# Minibinder mutations against a DinB-like protein

The target is a DinB-like domain-containing protein from Acidobacteriota, possibly a single domain of it.

Target sequence: MEYRSIAEIISEGETVRAATREFTSGITVAESERLADGEKWTLRELFEHVSLVDSSLLKLIQMLAAKSGPSETASNSVAGEFIERMNGVYTKKLEAPDRVRPTGNVAMSESLQSIEESFAALKAMAETLEGTDLMGLKYPHPYFGEMTAPEWMVLRNAHETRHVEQAKGILAKVRAQ

Starting binder, 63 residues: MSKVLKELEKRLEKIDKELPNEEERDYLKKAIKTILEFFGDESDETIRDLTTFNELMYADFFQ

Backbone model:
Amino acid sequence: MEYRSIAEIISEGETVRAATREFTSGITVAESERLADGEKWTLRELFEHVSLVDSSLLKLIQMLAAKSGPSETASNSVAGEFIERMNGVYTKKLEAPDRVRPTGNVAMSESLQSIEESFAALKAMAETLEGTDLMGLKYPHPYFGEMTAPEWMVLRNAHETRHVEQAKGILAKVRAQ
Amino acid sequence: MSKVLKELEKRLEKIDKELPNEEERDYLKKAIKTILEFFGDESDETIRDLTTFNELMYADFFQ
């Protein structure tokens, strides 16, 4: 599978957002604050992390787009091989350093609202970018190397999907304890 | 040059000595150079957010 436009990436993002909303709609405040056996983050900490990454990705993508030029023939695409590599890496559990660790001081509902707002802003910006060539300017990723703005948009979808799967595991443990 | 850009230049000069992990050094050097070359006109707040983002990305994907 490949994406042939940023509109396709945003459309998949809408599917990811809808799945997250459905999953999180039944989670109580108490459940969000409980640390499960063997986990390092509560659900509220996990979604604080997702919201921080989403806000940072929005800023990065905005800056890449602002320095990109117009093109009547823009083909802002993402190769299927990149998507497969991205999804393969995102099956691994990772730990943040102390200085970027979630504080635990943000309510899960506030983080979820921030995630909504970041996506709405990204979608609105993407609508203005159909005539912009996003394929030339890149920003480095620690594993994938230099990535274009469309590739960073794919990462946003994969990152939320990965953490929602992690969150399902946490919630199951919280409810069994 | 802004205060935060001067801080990034100083970090770039010292990163080989301060960070033992080669993959982390290589990534952060690339990211700092990218900021200095293409995003030096951004606000100090935005550049600090990118600095935090670099560390988040390294931690999130790579150990």

The target's site combines helical residues, including H49 to K67 and W152 to H163, with loops around R99 and P140. The binder meets it mainly through helices 2 and 3. All structures and effects on binding are computed estimates, not measurements. Each design is made from, and compared with, the best design so far.

## The P140 loop and neighboring surfaces

T34Y is predicted to preserve affinity. Binder T34 rests against target Y139 and P140, and tyrosine extends this contact to K138 and E146. The added reach brings no evident benefit, and the starting design stays.

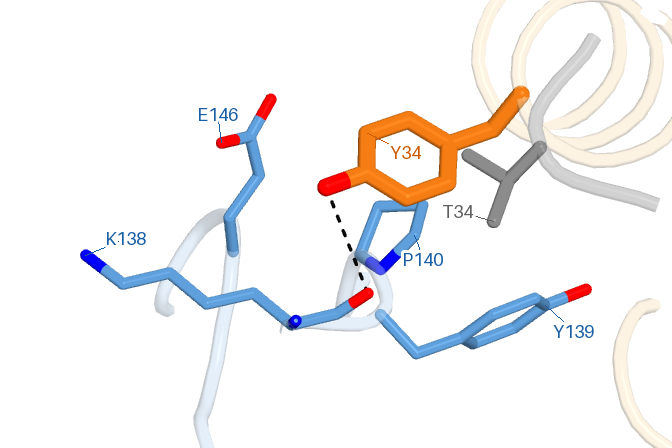
T34Y near target K138, Y139, P140 and E146, with the old side chain gray, the new one orange and target residues blue. Throughout, dashed lines are the polar contacts of just the one model drawn; the text follows the consensus of the predictions, so the two can differ.

N54V sharply reduces predicted binding. Binder N54, on helix 3, hydrogen bonds to target Y139, whereas valine has no polar group and hardly reaches it. Losing this bond probably contributes.

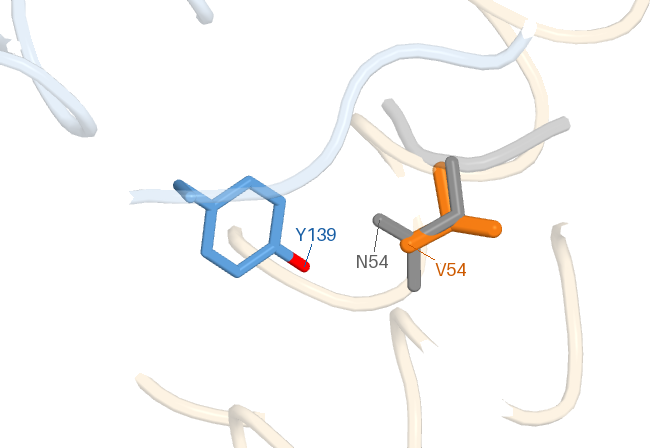
N54V beside target Y139.

Y58H gives a design whose modelled binding is inferior. Binder Y58 only grazes target P142, and histidine instead hydrogen bonds to R99. Binder Y27 loses its bond to the target P140 backbone, but the contacts offer no clear explanation.

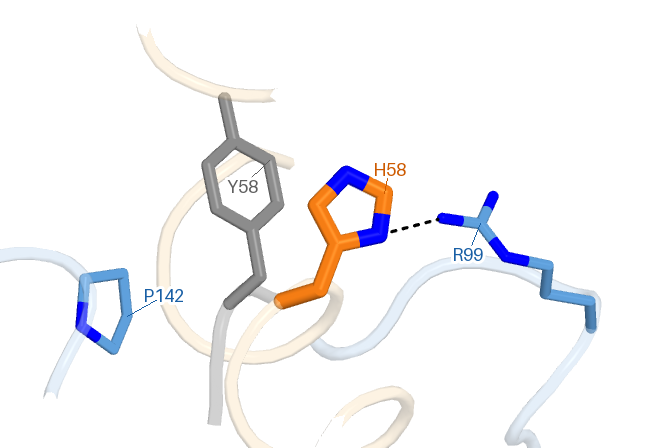
Y58H with target R99 and P142.

With N54W and M57H, predicted binding goes down. Tryptophan retains a hydrogen bond to target Y139, but histidine gives up the methionine's packing against target P142 and W152. A polar ring may suit this hydrophobic spot poorly, although the mutations are not separated.

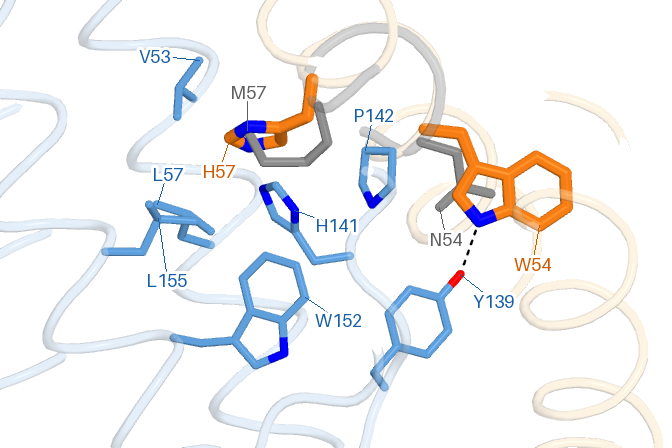
N54W and M57H near target Y139, P142 and W152.

A59Q is predicted to lower affinity. The binder's alanine fits against target A96 and P97, while glutamine only brushes R99 and V100. Neighboring binder D60 also loses its salt bridge to target R162, suggesting that the longer side chain disturbs the end of helix 3.

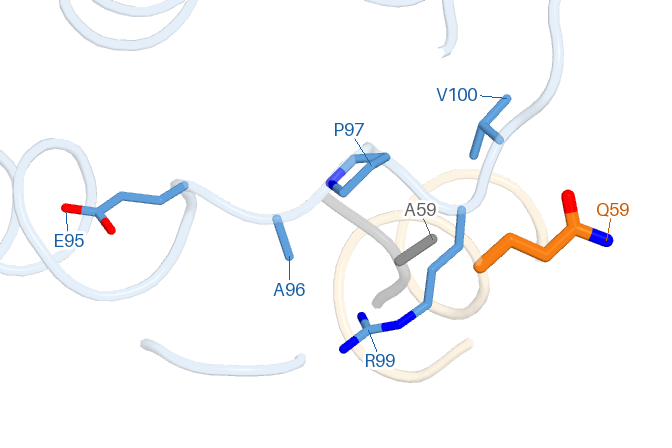
A59Q beside target A96, P97, R99 and V100.

Together, F53Q and L56F reduce computed binding. Binder F53 lies against target S56, L57, L60, Y139 and W152, of which glutamine keeps only S56. Phenylalanine at binder position 56 preserves the leucine's contacts with target L52, V53 and V100, so lost aromatic packing at 53 is the likelier cause.

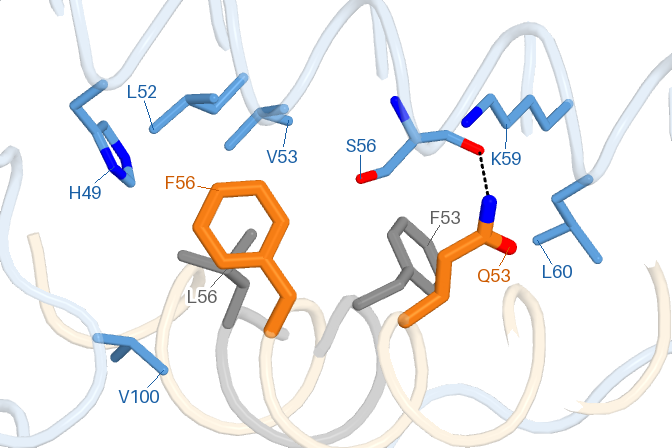
F53Q and L56F near target L52, V53, S56, L60 and V100.

The Y27K design is predicted to be inferior. The binder's tyrosine, on helix 2, covers target P140, H141 and P142. Lysine shifts toward P142 and Y143 and hydrogen bonds to the P142 backbone, while binder K30 loses contact with target P140. A flat ring probably fits this proline-rich loop better than a flexible, charged chain.

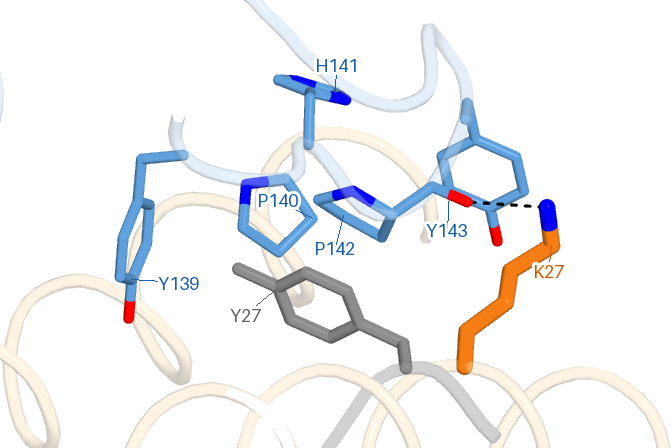
Y27K along target residues Y139 to Y143.

## Helix 3 and its flanking contacts

When L50F and N54I are combined, expected binding falls. Phenylalanine adds target L60 to the leucine's contact with M63, but isoleucine cannot hydrogen bond to target Y139. This echoes N54V and leaves the effect of L50F unresolved.

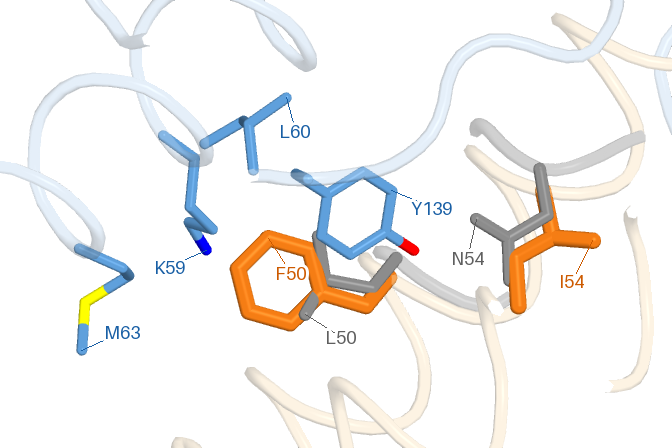
L50F and N54I with target L60, M63 and Y139.

F53Q with A59R is predicted to lower affinity greatly. Glutamine now touches only target L60, and arginine leaves target A96 and P97 to lie against the like-charged R99. Salt bridges from binder E55 to target R99 and binder D60 to target R162 disappear. Both lost packing and charge repulsion may contribute.

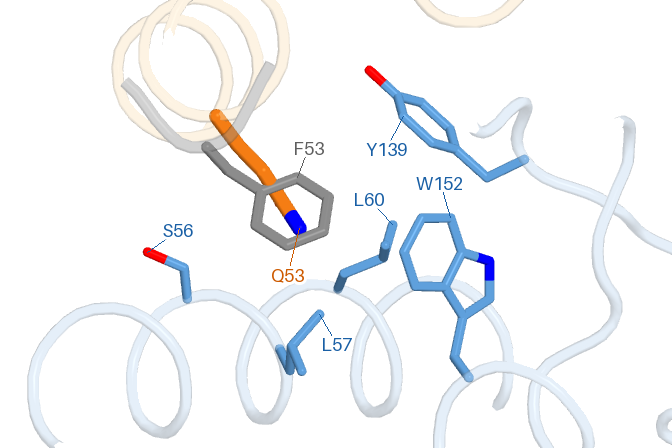
F53Q among target S56, L57, L60, Y139 and W152.

T46D boosts predicted binding. The binder's threonine, early in helix 3, rests on target M63. Aspartate keeps that contact and adds a salt bridge to target K59, already paired with binder D49. The complementary charge plausibly explains the gain, and this becomes the best design so far.

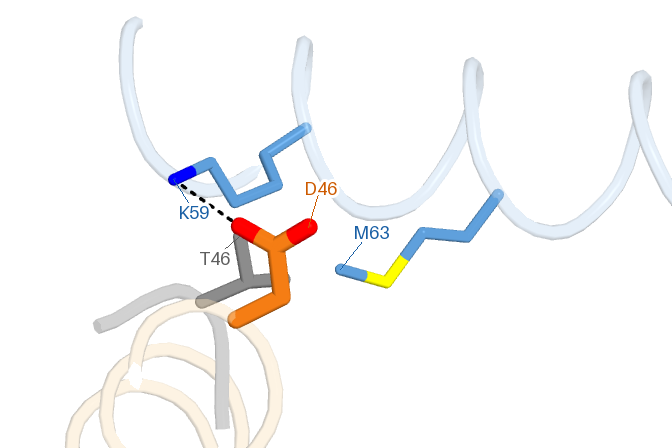
T46D beside target K59 and M63.

The design with Y27F and E55D is about level with the T46D design in modelled binding. Phenylalanine loses the hydrogen bond to the target P140 backbone but still covers P140 to P142, and aspartate keeps the salt bridge to target R99. The tyrosine hydroxyl thus seems dispensable. Neither mutation is retained.

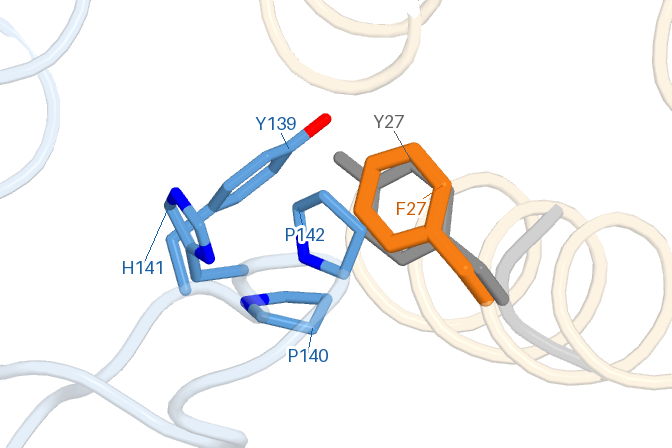
Y27F with target Y139, P140, H141 and P142.

With F53Y and F62L, computed binding drops. Tyrosine keeps the phenylalanine's contacts except target Y139, and its hydroxyl may be unwelcome in these largely nonpolar surroundings. Leucine, near the binder's C-terminus, trades a faint contact with target K93 for packing on L94 and A96. Either mutation could be responsible.

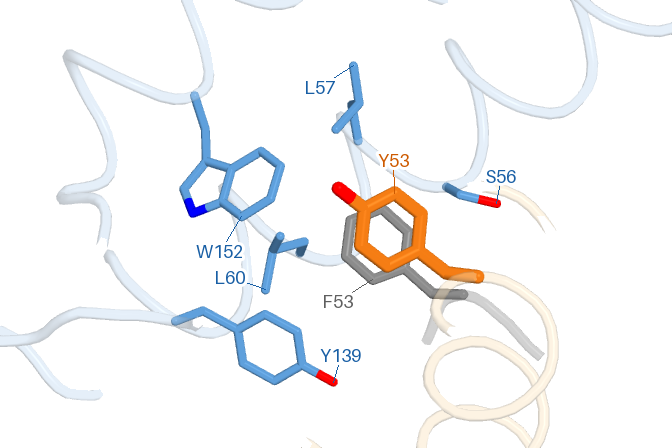
F53Y among target S56, L57, L60, Y139 and W152.

F53W with L56E is predicted to lower affinity. Tryptophan reaches the same target residues as phenylalanine, whereas glutamate abandons target L52 and V53 for R99, keeping V100. Lost hydrophobic contact is a plausible cause, though the larger ring may also fit less well.

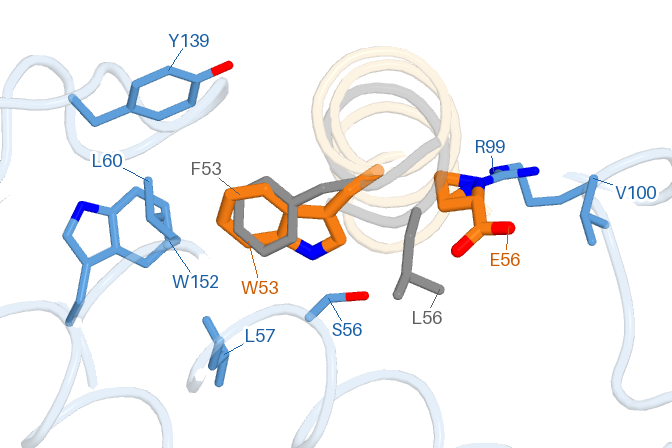
F53W and L56E near target L60, R99, V100, Y139 and W152.

Combining A31N and M57I greatly reduces expected binding. On helix 2, asparagine turns a marginal contact into hydrogen bonds with target Y139 and the P140 backbone. Isoleucine keeps target W152 but loses the methionine's contacts with V53 and P142. As with M57H, methionine's flexible reach may be missed, although A31N could also be costly.

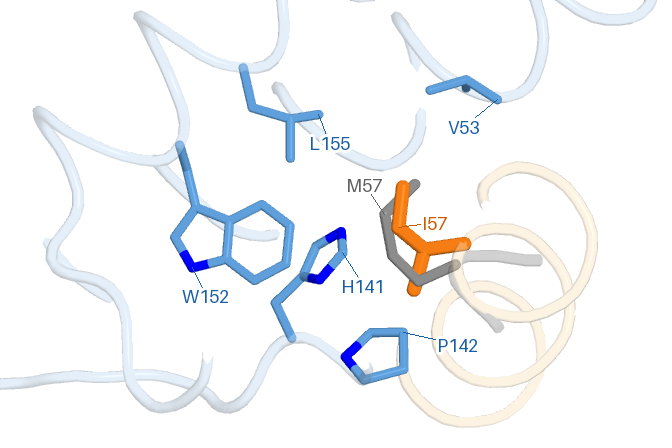
M57I near target V53, P142 and W152.

The design with L50R and F62I has inferior predicted binding. Arginine leaves target M63 for Y139, and isoleucine makes only a faint contact, with target L94 instead of K93. Salt bridges from binder E42 to target K67 and binder D46 to target K59 are lost. A positive charge may be unfavorable near these lysines, but it is not tested alone.

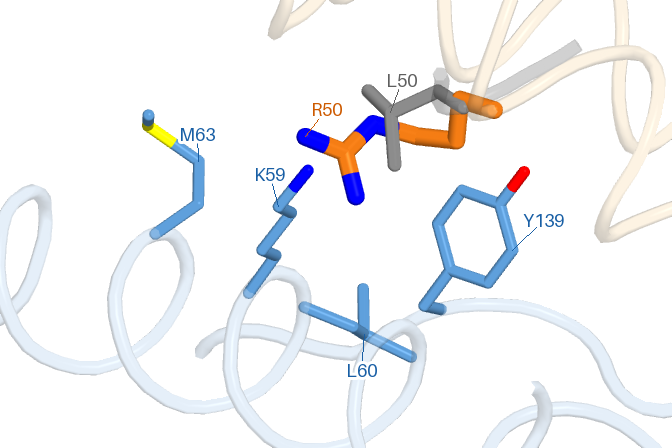
L50R with target K59, L60, M63 and Y139.

## The aromatic contacts and the histidine cluster

With Y27F and T52A, predicted binding goes up. Phenylalanine again covers target P140 to P142 without the hydrogen bond. Binder position 52 has no consistent target contact before or after, so the contacts do not explain the gain. Alanine may favor helix 3, but neither mutation is isolated. Both join T46D in the best design so far.

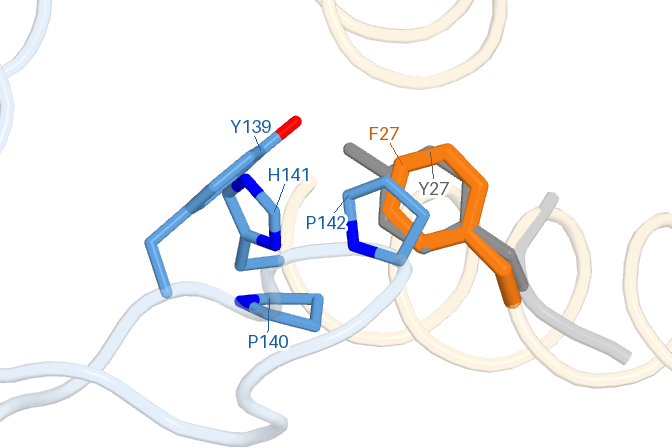
Y27F against target P140, H141 and P142.

F38Y with D60A is predicted to lower affinity. Binder D60 hydrogen bonds to target H49, H159 and H163 and pairs with R162, and alanine forfeits this whole network. Tyrosine, on helix 2, keeps target L137, but the backbone hydrogen bond to K67 is lost. The missing carboxylate is the more obvious suspect, though both changes may matter.

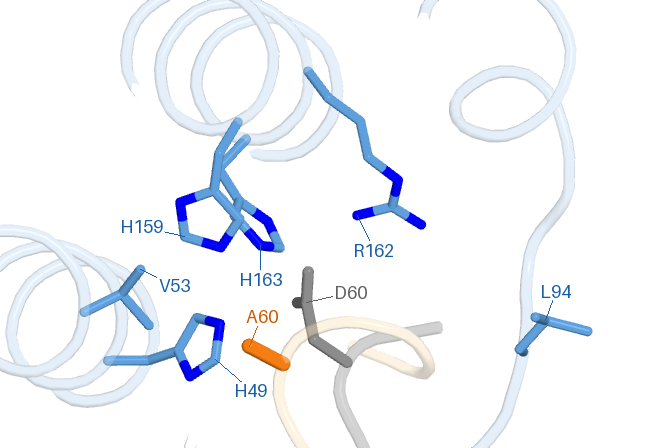
D60A facing target H49, H159, R162 and H163.

F27Y and F39L together sharply reduce modelled binding. Tyrosine restores the bond to the target P140 backbone, and leucine, in the binder's loop, still touches target M63, K67 and Y139. Elsewhere, binder E42 loses its salt bridge to target K67, and binder F53 loses target Y139. Since earlier designs tolerate Y27, the smaller side chain at 39 may be the cause, but it is not isolated.

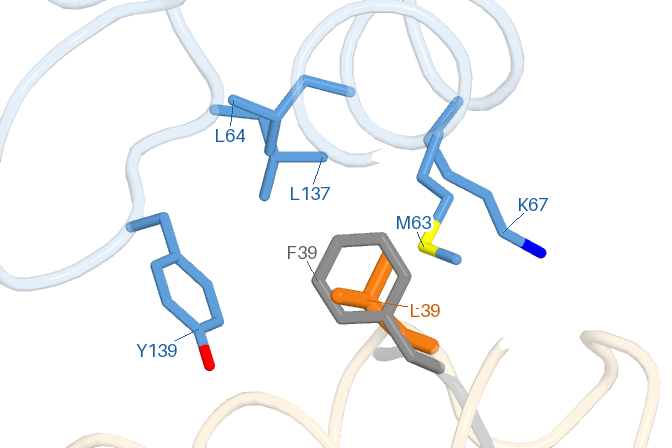
F39L near target M63, L64, K67, L137 and Y139.

The F27W design is far inferior in predicted binding. Tryptophan covers target P140 to P142 as phenylalanine does and adds a hydrogen bond to the P140 backbone. The contacts do not account for the decline, though the bulkier ring may fit poorly.

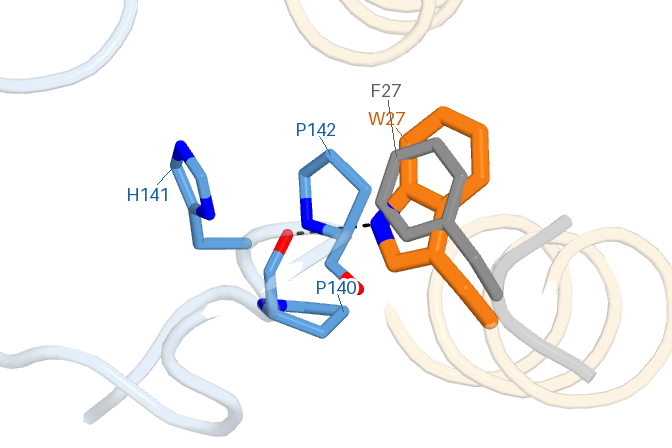
F27W against target P140, H141 and P142.

## The final design

The best design overall carries Y27F, T46D and T52A. It is predicted to bind better than the start, with a confidently modelled interface.

Final sequence: MSKVLKELEKRLEKIDKELPNEEERDFLKKAIKTILEFFGDESDEDIRDLTAFNELMYADFFQ

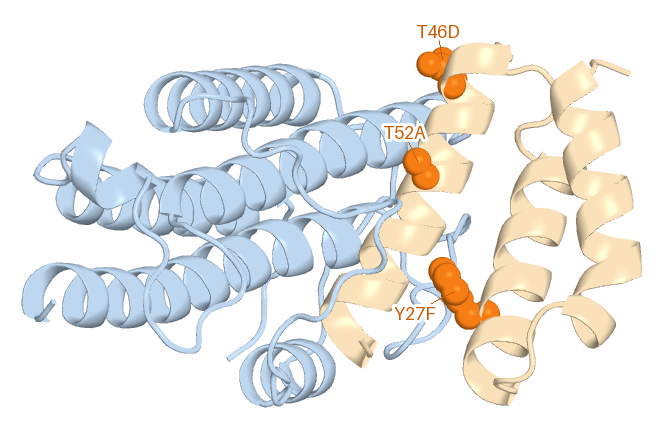
The final complex, with the target pale blue, the binder pale orange and side chains that differ from the start as orange spheres.

## What the target wants from a binder

The predictions favor a hydrophobic face on helix 3, although the evidence comes from paired mutations. Binder F53 sits against target L57, L60, Y139 and W152, binder L56 against target L52 and V53, and binder M57 between target V53, P142 and W152. Binder F39 and L50 cover target M63. The target's P140 loop appears to prefer a single aromatic ring, phenylalanine or tyrosine, at binder position 27.

Specific polar partners surround this packing. The models favor acidic binder residues at 46 and 49 for target K59, at 55 for target R99, and at 60 for the target's histidines and R162. Binder position 54 appears to need a hydrogen bond to target Y139, and position 59 a small side chain. Alanine at binder position 52 is favored in combination with F27.

The predictions argue against polar replacements on the hydrophobic face, lysine or tryptophan at binder position 27, branched nonpolar residues at 54 and long side chains at 59. More tentatively, they disfavor isoleucine at 57, leucine at 39 and positive charges near the target's basic residues. An extra hydrogen bond or a wider contact does not by itself improve predicted binding.